# Design review: an antibody Fv against a nitrate reductase heme-binding domain

The target is the cytochrome b5 heme-binding domain of Emericella nidulans nitrate reductase [NADPH].

Target sequence: TRIIDLEEFKKNSSDERPWFVVNGEVYDGTAFLEGHPGGAQSIISAAGTDASEEFLEIHSETAKKMMPDYHIGTLD

Starting Fv, with heavy (HC) and light (LC) chains each numbered sequentially: VH: EVQLVESGAEVKKPGSSVKVSCKASGDIFRSFVISWVRQAPGQGLEWMGGINVLVDRTNYAQKFQGRVTITADESTSTAYMELSSLRSEDTAVYYCARIVFRFLSPFSGGPGMDVWGQGTTVTVSS VL: QSALTQPASVSGSLGQSVTISCTGSSSDIGRYGSVSWYQQHPGKAPNLMIYDTNRASGVSNRFSGSKSGNTASLTISGLQAEDEADYYCSSYAGSKRFVFGGGTKLTVL

Predicted starting complex, target first:
């Protein structure tokens, strides 16, 4: 598992590379865009944010099962 | 339980600066995205800018670019908004608000300001 | 200079429904803009009611939001006296910033 510092995370918090954090783990939203039922814009808007609170509220098993496929490392 | 508590009312002279604080509690501060919104007497809401604490990135409304500075201090869980070169037109209530982004749900919601401070009255008069 | 246009005022009778409109450019609302709605009673901070088409936590199902083209709408059914307040729409799009509508005063008759 890769350790990602804040400088690398910040560089990848853009519309083209929308990374985000859930419970200290970094996800690449770029790949998530193609499967996201709400559309790409909601993920792009959230680039560089922490979605841990929303993750606790998720009831969709499909969304939860997709998350490991987009995991890229741990935020330092 | 997320709460935002702002600093007390301010009376300022034209040409001076004001710095309003917004102390957050109830969750990990570095995960917060904080907006600043003002409202002049009898007028509507006006977004001034915000800060994503995690990545230390600010965005400002064009109207306030050059006069507003938004910062955050993780050690005190406090965001700040400083407005310089004050004029009488800057008399307003200044709110801080937390922005939430909802995008993991299959029924996406856009961002919204879900927790607001109580507001800080800033009066600019001679 | 509000990028979003709301009627200055609307009114409705107790128990009836009202709809408040919020119209912007395709870049502010359109297909990709996210619209949120806020209720503000006199002397109080705004409260988030709707974000996109979802109700905020604790908000009555009498409040609903919708969007069609460049217009978002807030509908309040079963009007109650407490609904009398100012209502603001806001969009988040494009340049990573919020813009607000001018506000609508709702009067309950």
């Amino acid at each position: 598992t890769r350790i990602i510092d804040l400088e690398e995370f910040k560089k990848n918090s853009s519309d083209e590379r929308p990374w985000f954090v859930v419970n200290g783990e970094v996800y690449d939203g770029t790949a998530f865009l193609e499967g996201h039922p709400g559309g790409a814009q909601s993920i792009i808007s959230a680039a560089g944010t922490d979605a841990s609170e929303e993750f606790l509220e998720i009831h969709s098993e499909t969304a939860k099962k997709m998350m490991p496929d987009y995991h890229i490392g741990t935020l330092d | 339980e997320v709460q935002l508590v702002e600093s007390g009312a301010e009376v300022k002279k034209p040409g001076s600066s004001v710095k309003v604080s917004c102390k957050a509690s109830g969750d990990i501060f570095r995960s917060f995205v904080i907006s600043w919104v003002r409202q002049a007497p009898g007028q509507g809401l006006e977004w001034m800018g915000g800060i994503n604490v995690l990545v230390d990135r600010t965005n400002y409304a064009q109207k306030f670019q050059g006069r507003v500075t938004i910062t955050a201090d993780e050690s005190t869980s406090t965001a700040y908004m400083e407005l310089s070169s004050l004029r009488s037109e800057d008399t307003a209530v200044y709110y801080c608000a937390r922005i939430v982004f909802r995008f993991l749900s299959p029924f996406s919601g856009g961002p919204g300001m879900d927790v607001w401070g109580q507001g800080t009255t800033v009066t600019v008069s001679s | 200079q509000s990028a979003l246009t709301q009627p200055a005022s609307v009114s409705g009778s107790l128990g009836q429904s009202v709809t408040i409109s919020c119209t912007g450019s395709s870049s502010d609302i359109g297909r990709y803009g996210s619209v949120s709605w806020y209720q503000q009673h006199p002397g109080k901070a705004p409260n988030l009611m709707i974000y996109d088409t979802n109700r905020a936590s604790g908000v009555s199902n009498r409040f609903s939001g919708s969007k069609s083209g460049n217009t978002a709408s807030l509908t309040i059914s079963g009007l109650q006296a407490e609904d009398e307040a100012d209502y603001y729409c806001s969009s988040y799009a494009g340049s990573k910033r919020f813009v607000f509508g001018g506000g609508t005063k709702l009067t309950v008759l």

All structures and effects on binding described here are computed predictions, not measurements.

## Mutant 1

For HC S105P, HC S108G and LC Y92F, the predicted outcome is essentially unchanged affinity. HC Pro105 reaches target Ser60 and Ala63, while HC Gly108 stays peripheral. Without its hydroxyl, LC Phe92 trades target Ser45 for Gln41 and Ile44. The pose shifts and HC Arg98 loses its salt bridge to target Glu53, perhaps offsetting the new packing. The starting design remains the reference.

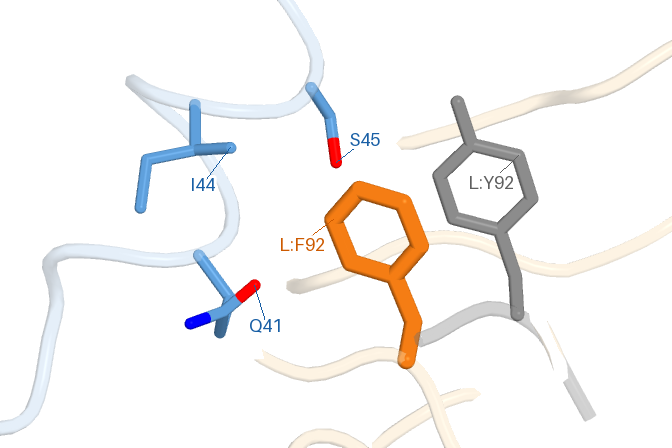
LC Y92F, with the old side chain gray, the new one orange, and target Gln41, Ile44 and Ser45 blue. Each close-up shows one of several predicted models, with close polar atoms joined by dashes; the text goes by what most predictions agree on, which may be fewer bonds.

## Mutant 2

Modelling places HC V55L with HC L104E below the reference. HC Leu55 adds contact with target Gly48. HC Leu104 had occupied a largely hydrophobic patch including target Phe20, Phe32, Phe55 and Met67; in a shifted pose, glutamate meets only Ile58 and Ser60. A carboxylate suits that patch poorly, which probably explains the loss, along with two broken salt bridges.

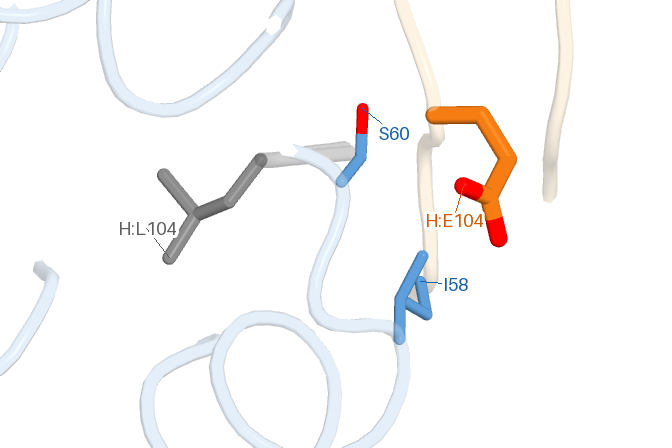
HC L104E near target Ile58 and Ser60, with the old binder overlaid on the new pose.

## Mutant 3

The predicted effect of HC V55L with HC S105P on affinity is slightly beneficial. The longer HC Leu55 retains target Phe9 and Lys10 and adds Gly48. HC Pro105 rests against target Phe32 and His36, where serine made little contact. Either addition could supply the gain, and both carry forward into the new reference.

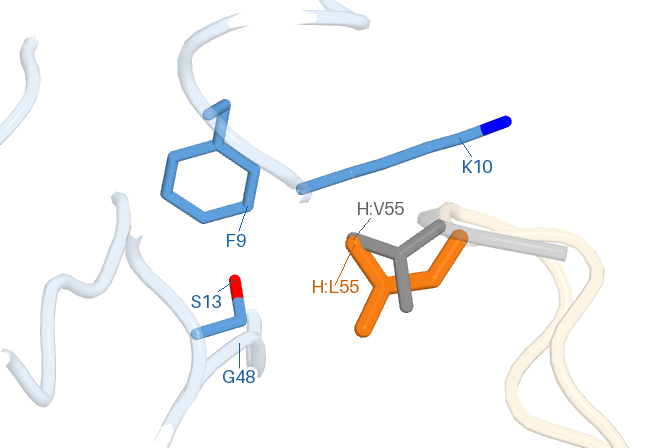
HC V55L with target Phe9, Lys10, Ser13 and Gly48.

## Mutant 4

For HC P106L, HC F107Y and LC K96T, the prediction is a large loss of affinity, with no reliable pose. In the reference, HC Pro106 touches target Ser60, HC Phe107 is peripheral, and LC Lys96 hydrogen-bonds to the target backbone at Ile44 and Ser45. Losing proline's rigidity or lysine's reach may be responsible.

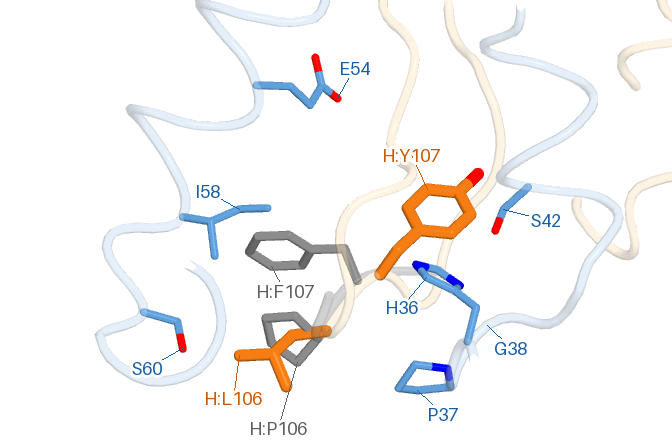
HC F107Y and P106L with target His36, Pro37, Ile58 and Ser60.

## Mutant 5

Modelling puts HC N52G with HC F103H far below the reference, without a dependable placement. Glycine removes the side chain that bonds to the backbone of target Gly48. Histidine brings polarity where HC Phe103 lay against target Phe20, Ile43 and Ala46. Either could undo an anchor.

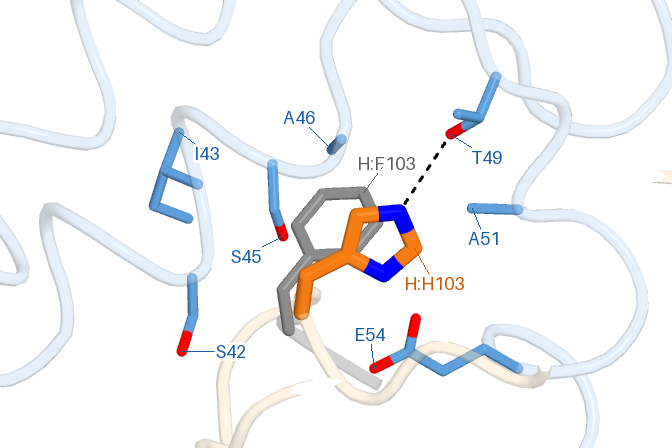
HC F103H with target Ser42, Ile43, Ala46 and Ala51.

## Mutant 6

The expected effect of HC R102S with LC A93L on affinity is beneficial, and both enter the reference. HC Ser102 gives up arginine's salt bridge to target Glu57 and bonds through its backbone to Ser42. The pose shifts, bringing HC Phe101 onto target Ala51 and Glu54. A smaller residue may let CDR-H3 resettle, although an indirect contribution from LC Leu93, which makes no stable target contact, cannot be excluded.

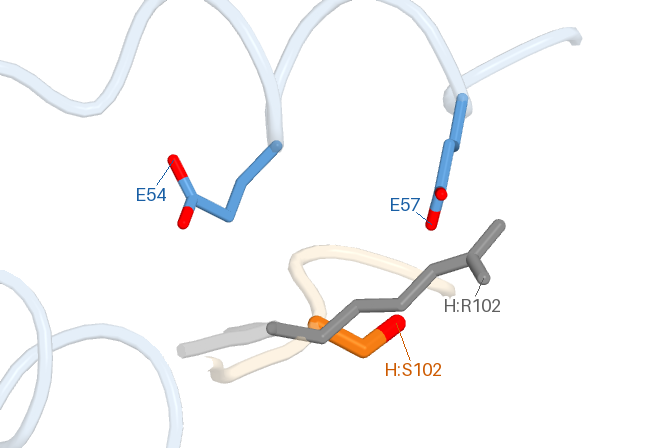
HC R102S with target Glu54 and Glu57.

## Mutant 7

For HC L104E with LC S95K, predicted affinity is about unchanged, so the reference stands. HC Leu104 now lies against target Glu57, outside its original hydrophobic patch, which may be why glutamate is tolerated here. HC Glu104 contacts target Ile58 and hydrogen-bonds to His59, without evident net benefit. LC Lys95 preserves the backbone bond to target Asp15.

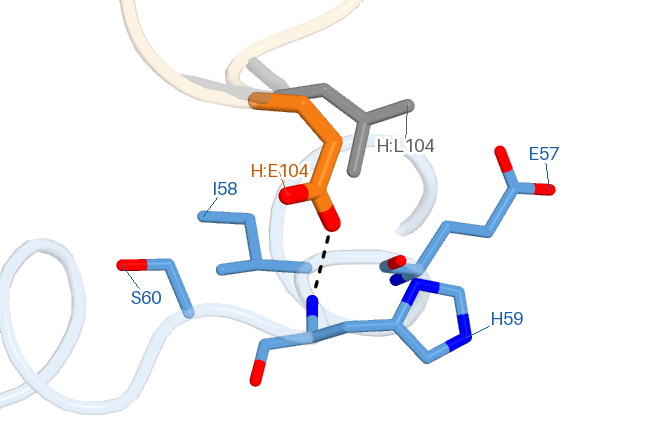
HC L104E with target Glu57, Ile58, His59 and Ser60.

## Mutant 8

Modelling ranks HC G110L with LC S34T far below the reference and yields no trustworthy pose. HC Gly110 had skimmed target Gln41 and Ser45, and LC Ser34 had hydrogen-bonded to Gln41. Added bulk may crowd this helix, or the loop may need glycine's flexibility.

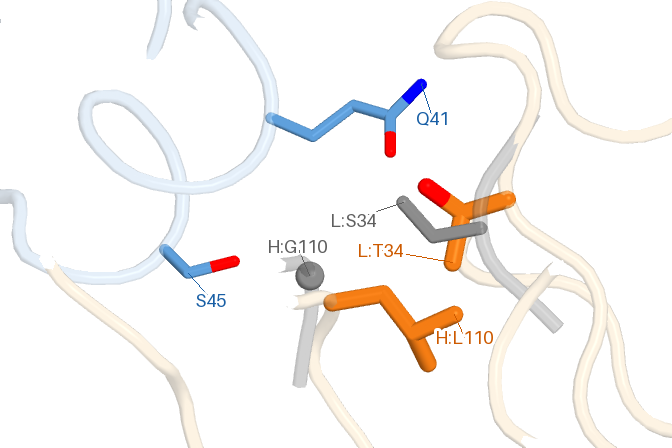
HC G110L and LC S34T with target Gln41 and Ser45.

## Mutant 9

The predicted effect of HC R30M with HC L55W on affinity is strongly detrimental, leaving the pose uncertain. HC Arg30 had only grazed target Leu6, whereas HC Leu55 had fitted against target Phe9, Lys10 and Gly48. An oversized tryptophan is the likelier cause, though it is not tested alone.

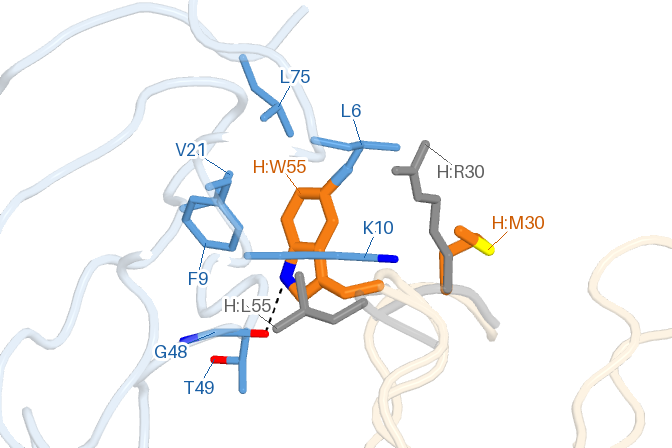
HC L55W and R30M with target Leu6, Phe9, Lys10 and Gly48.

## Mutant 10

For HC V100D, HC F101K and LC G94H, the prediction is a large loss of affinity, with no credible pose. HC Val100 and LC Gly94 had little or no target contact, but HC Phe101 had covered target Ser45, Ala46, Ala51 and Glu54. Placing charges at and beside this partly nonpolar contact probably carries a desolvation cost.

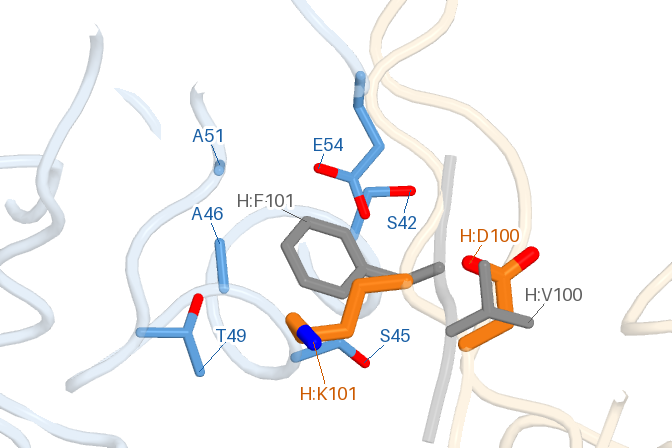
HC F101K and V100D with target Ser45, Ala46, Ala51 and Glu54.

## Mutant 11

Modelling places HC I28T, HC L104E and HC S108G together above the reference, and all three carry forward. HC Glu104 exchanges leucine's contact with target Glu57 for packing against Ile58 and His59 and bonds to the backbone of His59 and Ser60. HC Thr28 and Gly108 make only glancing contacts.

Elsewhere, HC Phe107 gains target Ile43 and Met67, and HC Asp27 no longer sits near the like-charged target Glu53. Since glutamate brought no net gain in mutant 7, its partners probably matter, perhaps through glycine helping HC Phe107 settle.

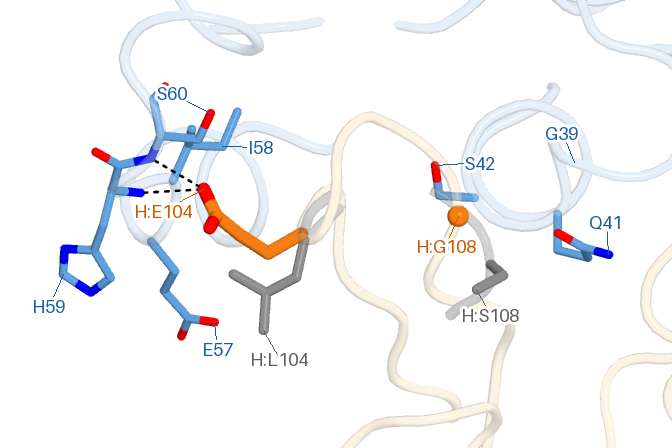
HC L104E and S108G with target Gly39, Ser42, Ile58, His59 and Ser60.

## Mutant 12

The expected effect of HC F103L, HC E104L and LC S95N on affinity is detrimental. HC Leu103 loses the ring's contacts with target Phe20, Ala46, Ala51 and Phe55, suggesting an underfilled pocket. HC Leu104 forfeits the bonds to target His59 and Ser60, while LC Asn95 still engages target Asp15.

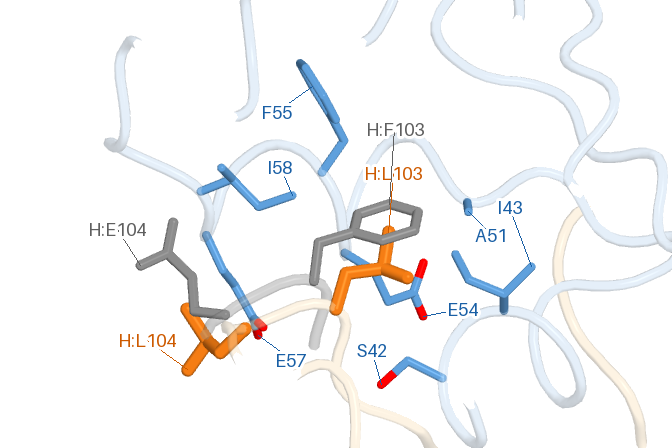
HC F103L and E104L with target Ala51, Phe55, Glu57 and Ile58.

## Mutant 13

For HC S102D, HC G108S and LC Y92F, the predicted outcome is a loss of affinity. HC Asp102 gains a backbone bond to target Ser42, LC Phe92 settles against target Ile44, and HC Ser108 remains marginal. However, HC Phe103 loses target Ala51 and HC Glu104 its bond to target Ser60. Added negative charge near an acidic helix may also hurt, but the cause is unresolved.

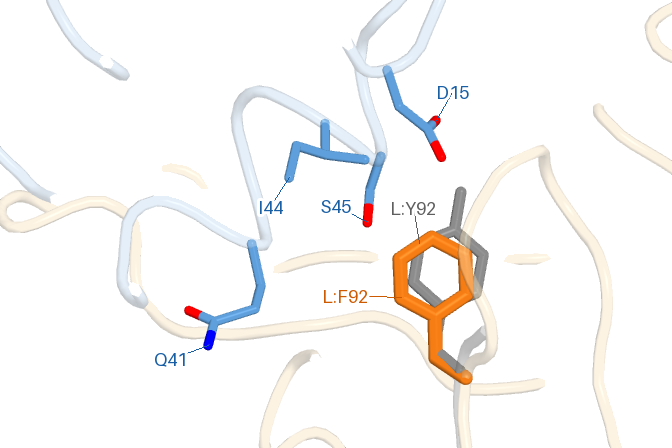
LC Y92F with target Asp15, Gln41, Ile44 and Ser45.

## Mutant 14

Modelling puts HC E104L with HC G108R about level with the reference, which is retained. HC Leu104 again loses the bonds to target His59 and Ser60. HC Arg108 contacts target Gly39 and bonds through its backbone to Ser42, while HC Ser102 gains bonds to target Ser42 and Glu57. These additions may compensate.

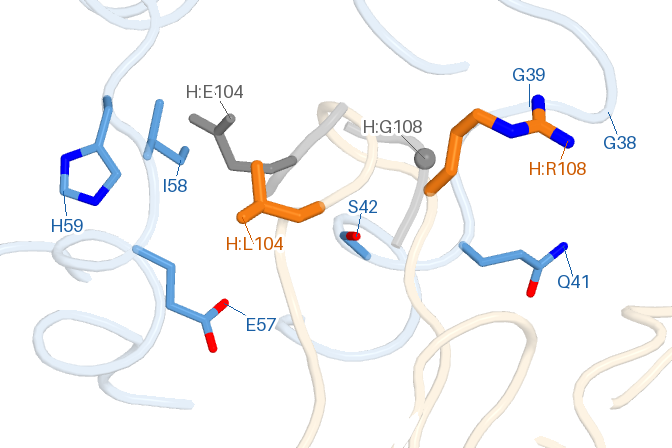
HC E104L and G108R with target Gly39, Ser42, Glu57 and His59.

## Mutant 15

The predicted effect of HC L55Y, HC G110Q and LC Y32N on affinity is severely detrimental, and no pose is convincing. LC Tyr32 had lain against target Ile44, a nonpolar contact that asparagine would replace poorly. Enlarging HC Leu55 and Gly110 echoes mutants 9 and 8, so crowding is also plausible.

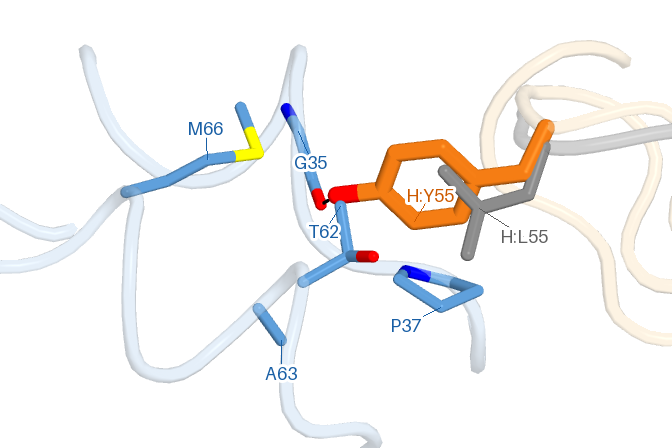
HC L55Y near target Pro37, Ala63 and Met66, with the old binder overlaid on the new pose.

## Mutant 16

For HC P106Y with HC F107Y, the prediction is reduced affinity. HC Tyr106 gains target His36 and a backbone bond to Gly39. HC Tyr107, however, abandons phenylalanine's contacts with target Phe32, Ile43, Ala63, Met66 and Met67. That hydrophobic site may disfavor a hydroxyl, or losing proline may redirect the loop.

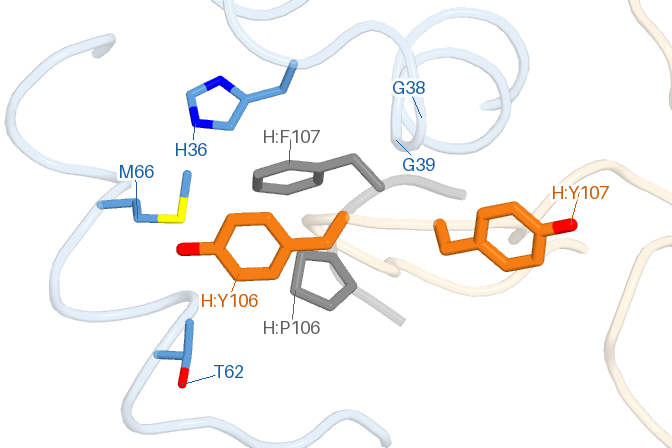
HC F107Y and P106Y near target His36, Gly39 and Met66, with the old binder overlaid on the new pose.

## Mutant 17

Modelling ranks HC E104L, HC G108V and LC K96G together far below the reference. In a shifted pose, HC Leu104 meets target Glu54, Phe55 and Ile58, and HC Val108 meets target His36 and Gly38. LC Gly96 loses lysine's bonds to the target backbone at Ser45 and Ala47. Because mutant 14 tolerates HC Leu104, the missing lysine or the branched valine is more suspect.

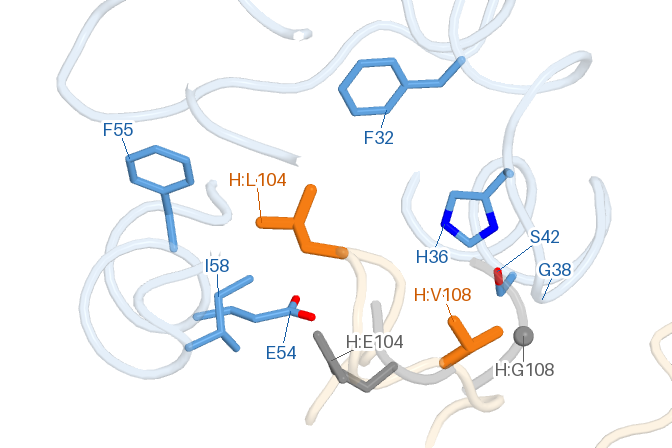
HC E104L and G108V near target His36, Gly38, Phe55 and Ile58, with the old binder overlaid on the new pose.

## Final design and target preferences

Mutant 11 is the best design, with predicted binding far better than the start. It carries HC I28T, V55L, R102S, L104E, S105P and S108G, plus LC A93L.

Final sequence: VH: EVQLVESGAEVKKPGSSVKVSCKASGDTFRSFVISWVRQAPGQGLEWMGGINVLLDRTNYAQKFQGRVTITADESTSTAYMELSSLRSEDTAVYYCARIVFSFEPPFGGGPGMDVWGQGTTVTVSS VL: QSALTQPASVSGSLGQSVTISCTGSSSDIGRYGSVSWYQQHPGKAPNLMIYDTNRASGVSNRFSGSKSGNTASLTISGLQAEDEADYYCSSYLGSKRFVFGGGTKLTVL

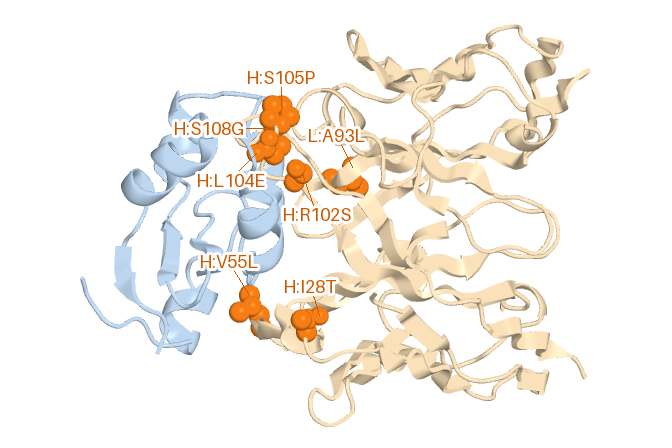
The final complex, with the target pale blue, the binder pale orange and side chains that differ from the start as orange spheres.

The predictions favor three CDR-H3 phenylalanines: HC Phe101 over target Ala46 and Ala51, HC Phe103 against target Phe20 and Phe55, and HC Phe107 among target Phe32, Ile43 and Met67. Nearby, they favor a small HC Ser102, a rigid HC Pro106 and a flexible HC Gly110. HC Glu104 suits the target backbone at His59 and Ser60 in the final pose, although leucine paired with HC Arg108 does about as well.

Around this core, the models favor a medium aliphatic residue at HC Leu55, LC Tyr32 against target Ile44, and side chains that donate hydrogen bonds to the target backbone at HC Asn52 and LC Lys96. They disfavor polar or smaller replacements for the phenylalanines, aromatics at HC position 55, bulk at HC position 110 and removal of those donors. Every mutant combines substitutions, so these single-position preferences remain inferences.